The binder covers a largely hydrophobic surface on the bacterial DNA-binding protein HU 1, running from the target's N-terminal helices across a β-sheet to its C-terminal helix. It is a 66-residue minibinder that lays two helices over this surface and pairs a short strand with the edge of the sheet.

Target sequence: MNRSELIAALAERAEVTRKDADAVLAAFAETVGDIVAKGDEKVTIPGFLTFERTHRAARTARNPQTGQPIEIPAGFSVKVSAGTKLKEAAKGK

Starting binder: SNYHYSKEEKADAFVDILNTATAIIFAVDNGASQEVIDRLERRFKRAFLRLAGREVDVEIDTKGLQ

Predicted structure:
């Protein structure tokens, strides 16, 4: 499914124009991007997906080109989790 | 480093994130090969870079799948 197909489906289900569905989808994408980039909160789409910031401890890795150790400072990562309804769909329930 | 993507490019990236995330979840539950899952994860991570405007350490949690 591509963006155009998703917009059409959203517009039909929500009974709005495709232009309005497109605008809402774009705003939703920017909202998720801002939240995960800044790490202020999580976004939960009930039954579907959760986008959540998690902490990563400082670690040492290897430069694959030189083999030299690289110190990677502590930071955050993003975890994407399946909600209950999506998990049930994947199992064929 | 930061990347500059338009509003439309970020919306496309978000749809790619949704498509690849659901594809990974279904692939893991249906026993797809690791090569297929790895390819989908690479696409997922690239789409997240476009959405966030920078490289983000991201993973999809598949532990709840059986």
């Amino acid at each position: 499914m591509n963006r155009s197909e998703l917009i059409a489906a959203l517009a039909e289900r929500a009974e709005v124009t495709r232009k309005d569905a497109d605008a809402v989808l774009a705003a939703f994408a920017e909202t998720v991007g801002d939240i995960v980039a800044k790490g202020d909160e999580k976004v939960t789409i009930p039954g579907f997906l959760t986008f959540e910031r998690t902490h990563r401890a400082a670690r040492t890795a290897r430069n694959p080109q030189t083999g030299q150790p690289i110190e990677i400072p502590a930071g955050f990562s993003v975890k994407v989790s399946a909600g209950t309804k999506l998990k049930e769909a994947a199992k064929g329930k | 480093s930061n990347y500059h993507y338009s509003k439309e490019e970020k919306a496309d990236a978000f749809v790619d994130i949704l498509n690849t995330a659901t594809a990974i979840i279904f692939a893991v539950d249906n026993g797809a090969s690791q090569e297929v899952i790895d390819r989908l994860e690479r696409r997922f991570k690239r789409a997240f870079l476009r959405l966030a405007g920078r490289e983000v350490d991201v993973e999809i949690d598949t532990k709840g799948l059986q």

Every structure and binding outcome here is computed, and none is measured. Each design applies one or more swaps to the running best, which at first is the starting binder.

## Design 1: L51E

The L51E change seems to hurt predicted binding badly. Leu51, in the binder's second helix, rests against the target's Ala29 and Gly33, and with glutamate there the complex has no reliable predicted arrangement. The likely problem is burying a charge against residues that offer nothing to balance it.

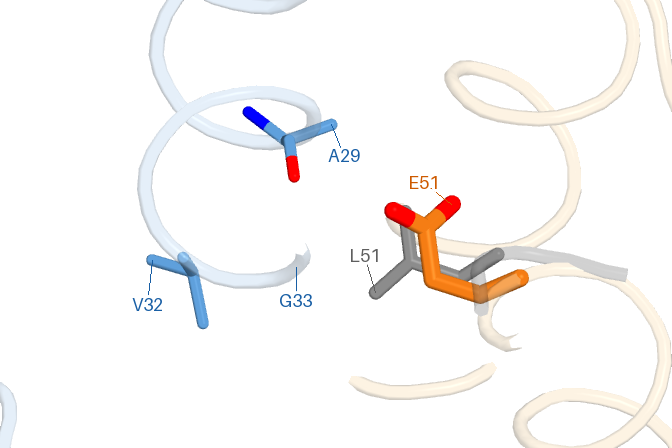
L51E beside target Ala29, Val32 and Gly33, with the old side chain gray, the new one orange and target residues blue. Throughout, dashed lines are the polar contacts of just the one model drawn; the text goes by what most predictions agree on, which may be fewer bonds.

## Design 2: K7R/F26L/I60A

In simulations of the complex, the K7R/F26L/I60A variant binds far less favorably than the running best. Beforehand, binder Lys7 touches target Glu30, Phe26 covers target Ala89 and Ala90, and Ile60 sits on target Val80. The variant cannot be placed with confidence. Shrinking two hydrophobic side chains may be responsible, but no single swap can be blamed.

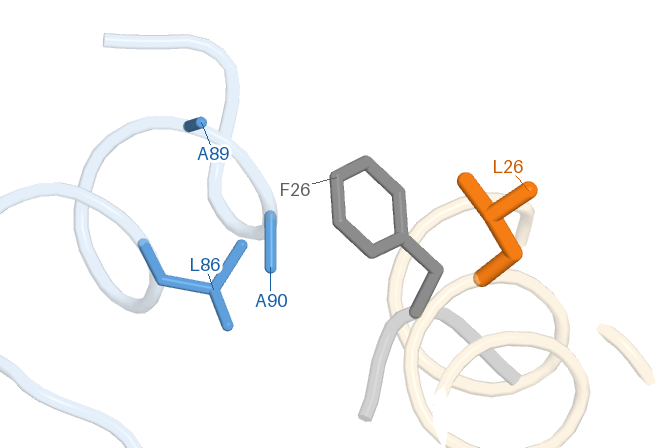
F26L near target Leu86, Ala89 and Ala90, with the variant laid onto the earlier design's pose.

## Design 3: L18S

Taken on its own, L18S appears to disfavor binding in the model. Leu18 reaches from the binder's first helix to the target's Phe48. Serine is probably too small and polar to cover that ring, and no dependable binding mode emerges.

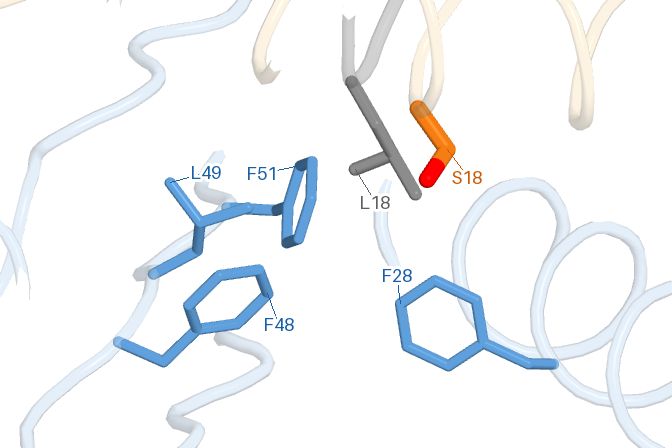
L18S among target Phe28, Phe48, Leu49 and Phe51.

## Design 4: E8R/F26L/I60L

Introducing E8R/F26L/I60L lowers the binder's predicted affinity. Binder Glu8 has a backbone hydrogen bond with target Arg3, so an arginine here could bring like charges together. The two leucines reshape side chains that meet target Ala89, Ala90 and Val80. The new pose is uncertain, and these effects cannot be separated.

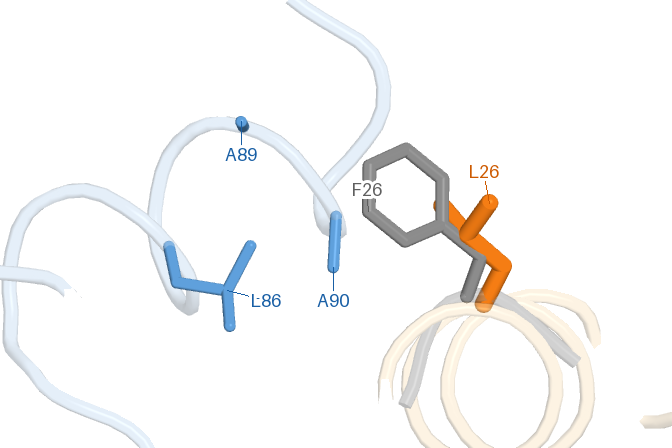
F26L alongside target Leu86, Ala89 and Ala90.

## Design 5: E8Q/E59K/I60W

Applied to the running best, E8Q/E59K/I60W is predicted to disfavor binding strongly. Besides changing the binder residue next to target Arg3, it alters the strand, where Glu59 pairs through its backbone with target Val78 and Val80, and Ile60 leans on that same Val80. A bulky tryptophan might crowd this pairing, though there is no trustworthy pose to confirm it.

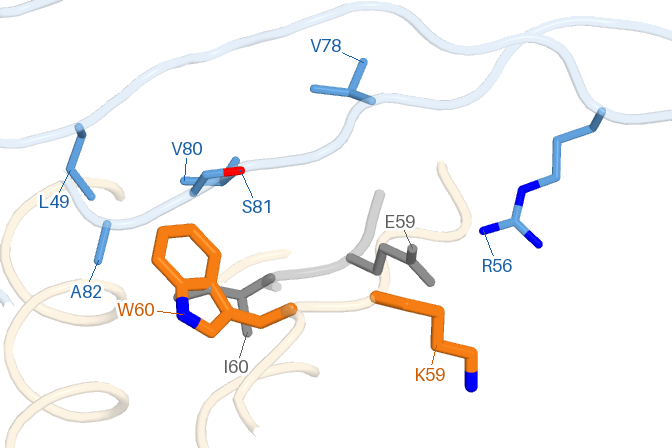
E59K and I60W overlaid on the earlier design's pose, near target Arg56, Val78, Val80 and Ala82.

## Design 6: A52L

The A52L change seems to help a great deal in the predictions. Ala52, in the binder's second helix, has no steady contact, whereas leucine reaches the target's Gly33 and Val36. Glycine leaves a hollow on a helix surface, and the larger side chain plausibly fills it.

Elsewhere, binder Asp29 gains a salt bridge to target Lys87 and binder Asp61 a backbone hydrogen bond to target Ala82, while some contacts near the target's N-terminus drop away. This becomes the running best.

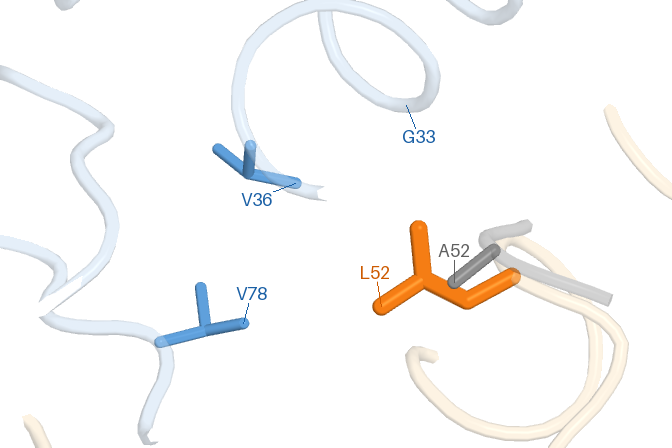
A52L with target Gly33, Val36 and Val78.

## Design 7: K7G/N19S/V58L

The modelled K7G/N19S/V58L variant binds much less favorably than the running best. In the binder, Lys7 lies against target Glu30, Asn19 hydrogen-bonds to the backbone of target Met1, and Val58 grazes target Val78. Glycine may loosen the helix and serine may fall short of its partner, but the variant's placement is too uncertain to tell.

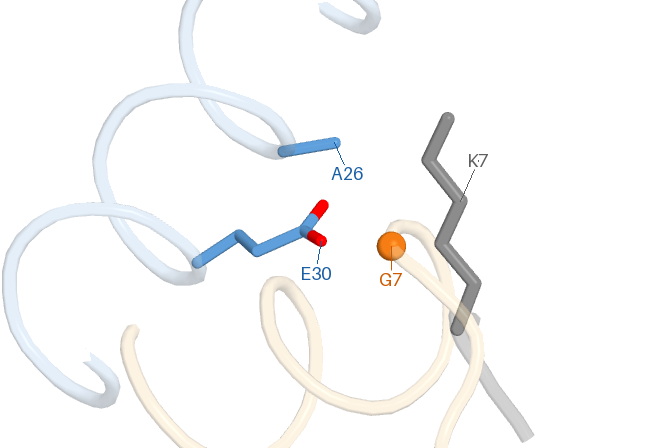
K7G near target Ala26 and Glu30.

## Design 8: I25F

On its own, I25F appears to disfavor modelled binding sharply. Ile25, in the binder's first helix, meets target Ala82 and Leu86. Phenylalanine keeps both and adds target Leu49 and Ser81, but the binder loses its salt bridge to Lys87, its backbone bond to Ala82 and the contact between its Leu52 and target Val36. The ring may be too large, nudging the rest of the interface out of place.

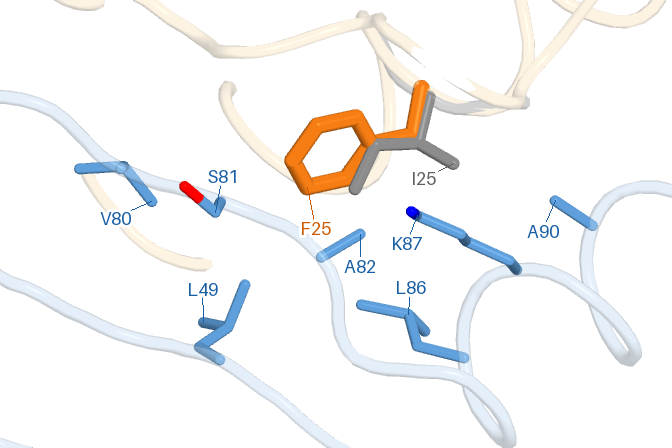
I25F among target Leu49, Ser81, Ala82 and Leu86.

## Design 9: V15I

Introducing V15I lowers the binder's computed affinity. Val15, in its first helix, touches the target's Arg3 and Leu6, and isoleucine keeps these while also reaching target Leu25. The contacts alone do not explain the decline.

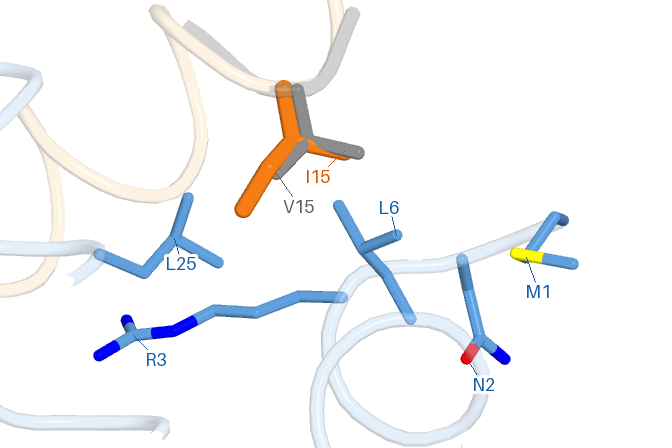
V15I beside target Arg3, Leu6 and Leu25.

## Design 10: I17V

Applied to the running best, I17V is expected to disfavor binding. Either side chain only brushes the target's Phe51. Farther off, the binder gains contacts with target Arg3 and Val78, but its Val15 leaves target Leu6 and its Leu51 leaves target Gly33. Trimming this first-helix residue may change how both helices sit.

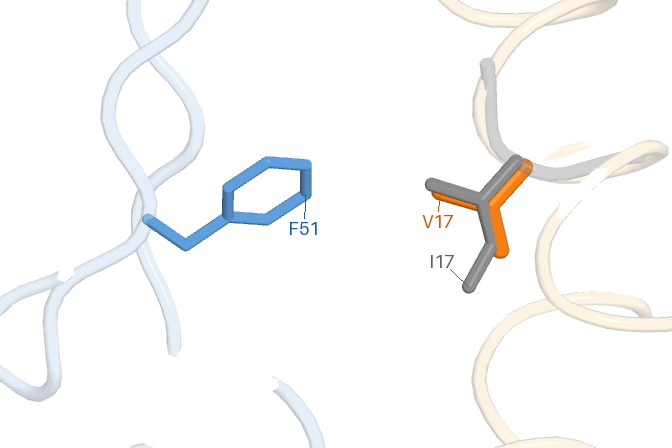
I17V next to target Phe51.

## Design 11: E8S/D29A/F44L

The E8S/D29A/F44L change seems to help predicted binding greatly. At binder position 8, serine trades a salt bridge with target Arg3 for hydrogen bonds to it, one involving the backbone. Binder Ala29 gives up the salt bridge to target Lys87 but stays on Ala90, and binder Leu44 only skims target Val80, where phenylalanine sat firmly.

The first helix also shifts its contacts: Ile17 and Leu18 take over target Phe51 from binder Phe14, and binder Ala21 meets target Leu49. Smaller side chains may let the helix settle better, though the credit belongs to the set. All three swaps join A52L in the running best.

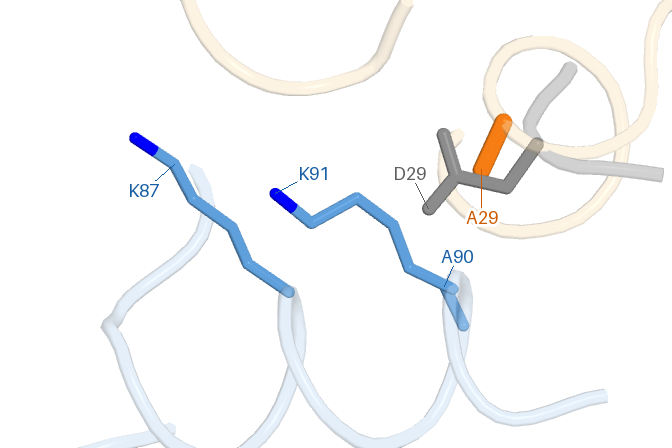
D29A with target Lys87, Ala90 and Lys91.

## Design 12: K7G/S8E/L18F

In simulations, the K7G/S8E/L18F variant binds far less favorably than the running best. Binder Gly7 hardly reaches target Glu30, and Glu8 keeps the backbone hydrogen bond to target Arg3 but lacks serine's additional one. Binder Phe18 lies on target Phe48 and Leu49 instead of Phe51, while binder Ala21 loses its hold on that leucine. Any of these changes could contribute.

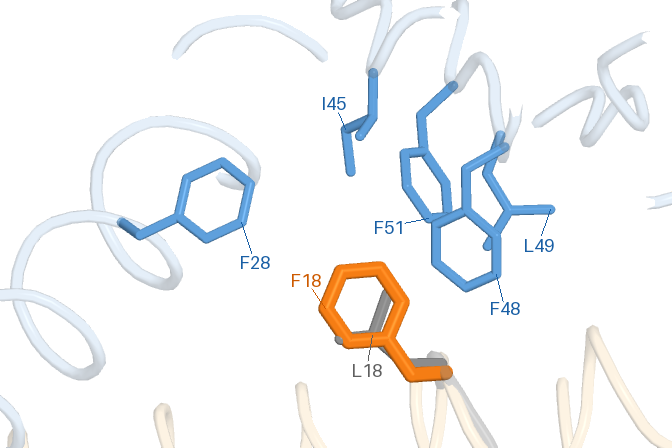
L18F among target Phe28, Ile45, Phe48, Leu49 and Phe51.

## Design 13: F48R/V58I/D61T

Taken together, F48R/V58I/D61T appears to disfavor computed binding heavily. The binder's own Phe48 nestles among target Phe51, Val78 and Val80, while its Val58 and Asp61 lie along the sheet's edge. No convincing pose survives. Arginine's charge in that greasy patch is the natural suspect, though it is not tested alone.

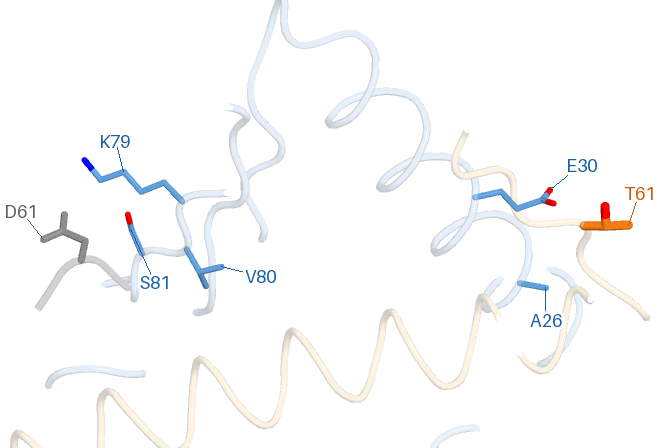
D61T laid onto the earlier design's pose, with target Lys79, Val80 and Ser81.

## Design 14: F26M/L44S/E59P

Introducing F26M/L44S/E59P steeply lowers predicted affinity. Binder Glu59 forms backbone hydrogen bonds with target Val78 and Val80, and proline lacks the amide hydrogen that full pairing needs. The other swaps remove the ring over target Ala89 and Ala90 and put a polar group near target Val80. All are plausible costs, and the variant's position remains unresolved.

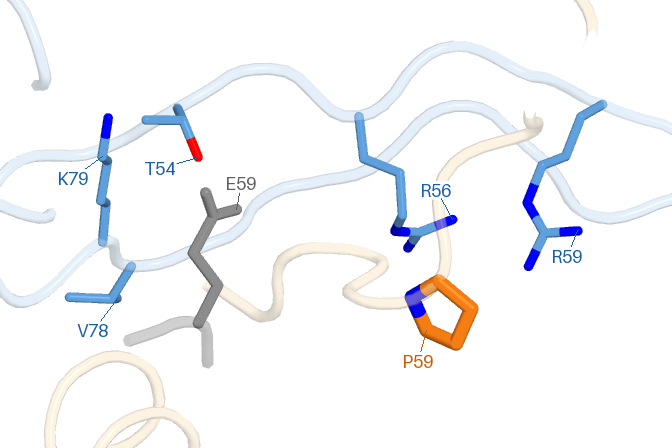
E59P superimposed on the earlier design's pose, near target Arg56, Val78 and Lys79.

## Design 15: D57L

Applied to the running best, D57L is predicted to be roughly binding-neutral. Asp57, on the binder's strand, forms a salt bridge with target Arg56. Leucine lies against that arginine instead, keeping the backbone bond to target Val78 but not the one to Phe76. The new packing may offset the losses, and the running best keeps aspartate.

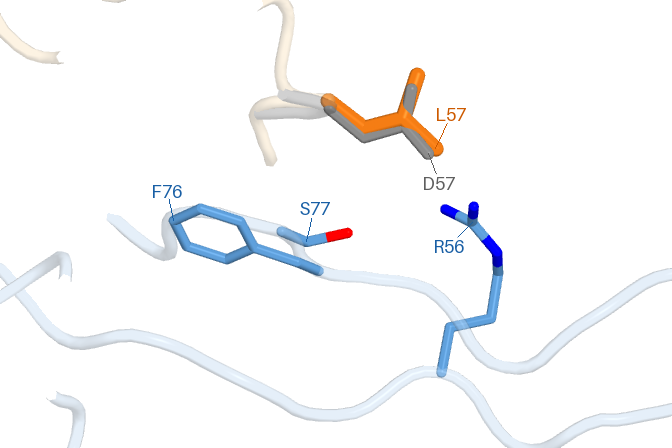
D57L beside target Arg56, Phe76 and Ser77.

## Design 16: K63E

The K63E change seems to do almost nothing to modelled binding. This binder loop residue makes a backbone hydrogen bond with target Lys87 either way, which is probably why reversing its charge matters so little. The swap is not carried forward.

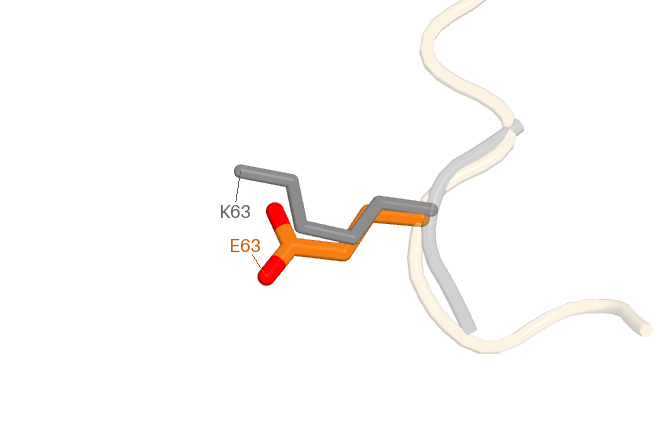
K63E, with no target residue close enough to be drawn.

## Design 17: L52K

In the simulated complex, the L52K variant binds much less favorably than the running best. Binder Leu52 fits against target Gly33, Val36 and Phe76, whereas lysine makes only glancing contact with target Gly33, Val36 and Ala37. Alongside the alanine comparison, this suggests that the site needs both reach and hydrophobic character.

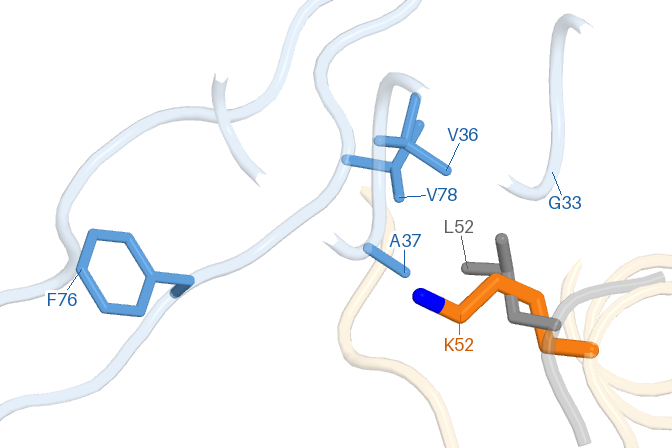
L52K with target Gly33, Val36, Ala37 and Phe76.

## Design 18: D61N

Taken on its own, D61N appears about neutral for predicted binding. Just past the binder's strand, asparagine preserves aspartate's contacts with target Lys79 and Ser81 and its backbone bond to target Val80, and adds a hydrogen bond to that serine. The negative charge looks dispensable, but the running best stays unchanged.

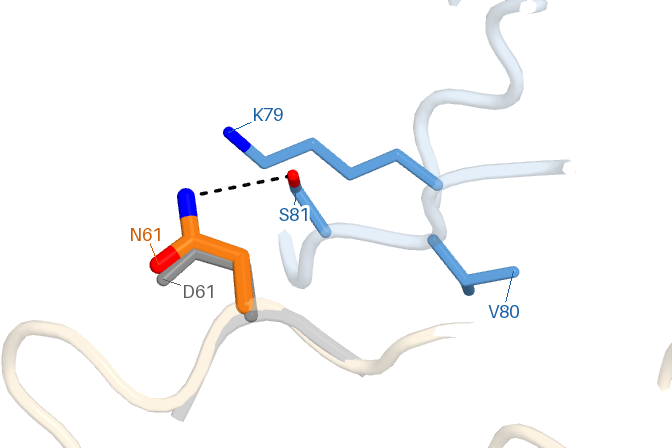
D61N next to target Lys79, Val80 and Ser81.

## What the target wants

The best design overall carries E8S/D29A/F44L/A52L. It has a confidently modelled interface and is predicted to bind far better than the start.

Its sequence is: SNYHYSKSEKADAFVDILNTATAIIFAVANGASQEVIDRLERRLKRAFLRLLGREVDVEIDTKGLQ

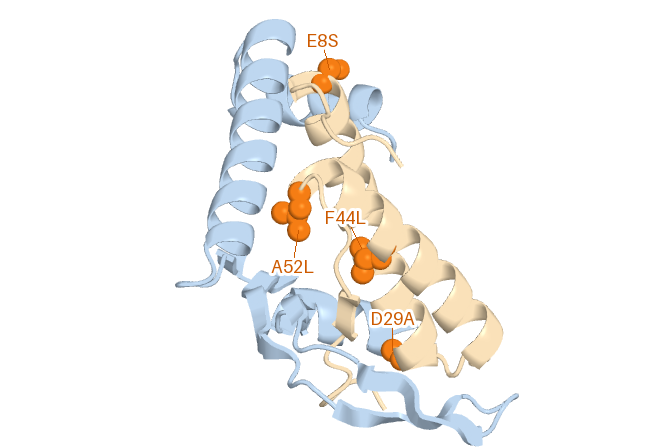
The whole final complex, with the target pale blue, the binder pale orange and side chains that differ from the start as orange spheres.

The predictions favor a closely fitted hydrophobic center. The clearest evidence is in the binder's second helix, where Leu51 and Leu52 cover the area around target Gly33 and the charged replacement tried at each is very costly. Binder Phe48 extends this patch onto the sheet. In the first helix, the favored residues are Val15, Ile17, Leu18 and Ile25. Size matters here: going larger at 15 or 25, or smaller at 17 or 18, lowers predicted affinity even when contacts are added.

Around that center, the models favor binder Ser8, Ala29 and Leu44 as a group, along with a strand whose backbone pairs with target Phe76, Val78 and Val80. Charge is negotiable at binder positions 57, 61 and 63, which all make backbone hydrogen bonds. The predictions argue against charged or small polar residues in the hydrophobic center, extra bulk where the fit is already close and, more tentatively, proline in the pairing strand.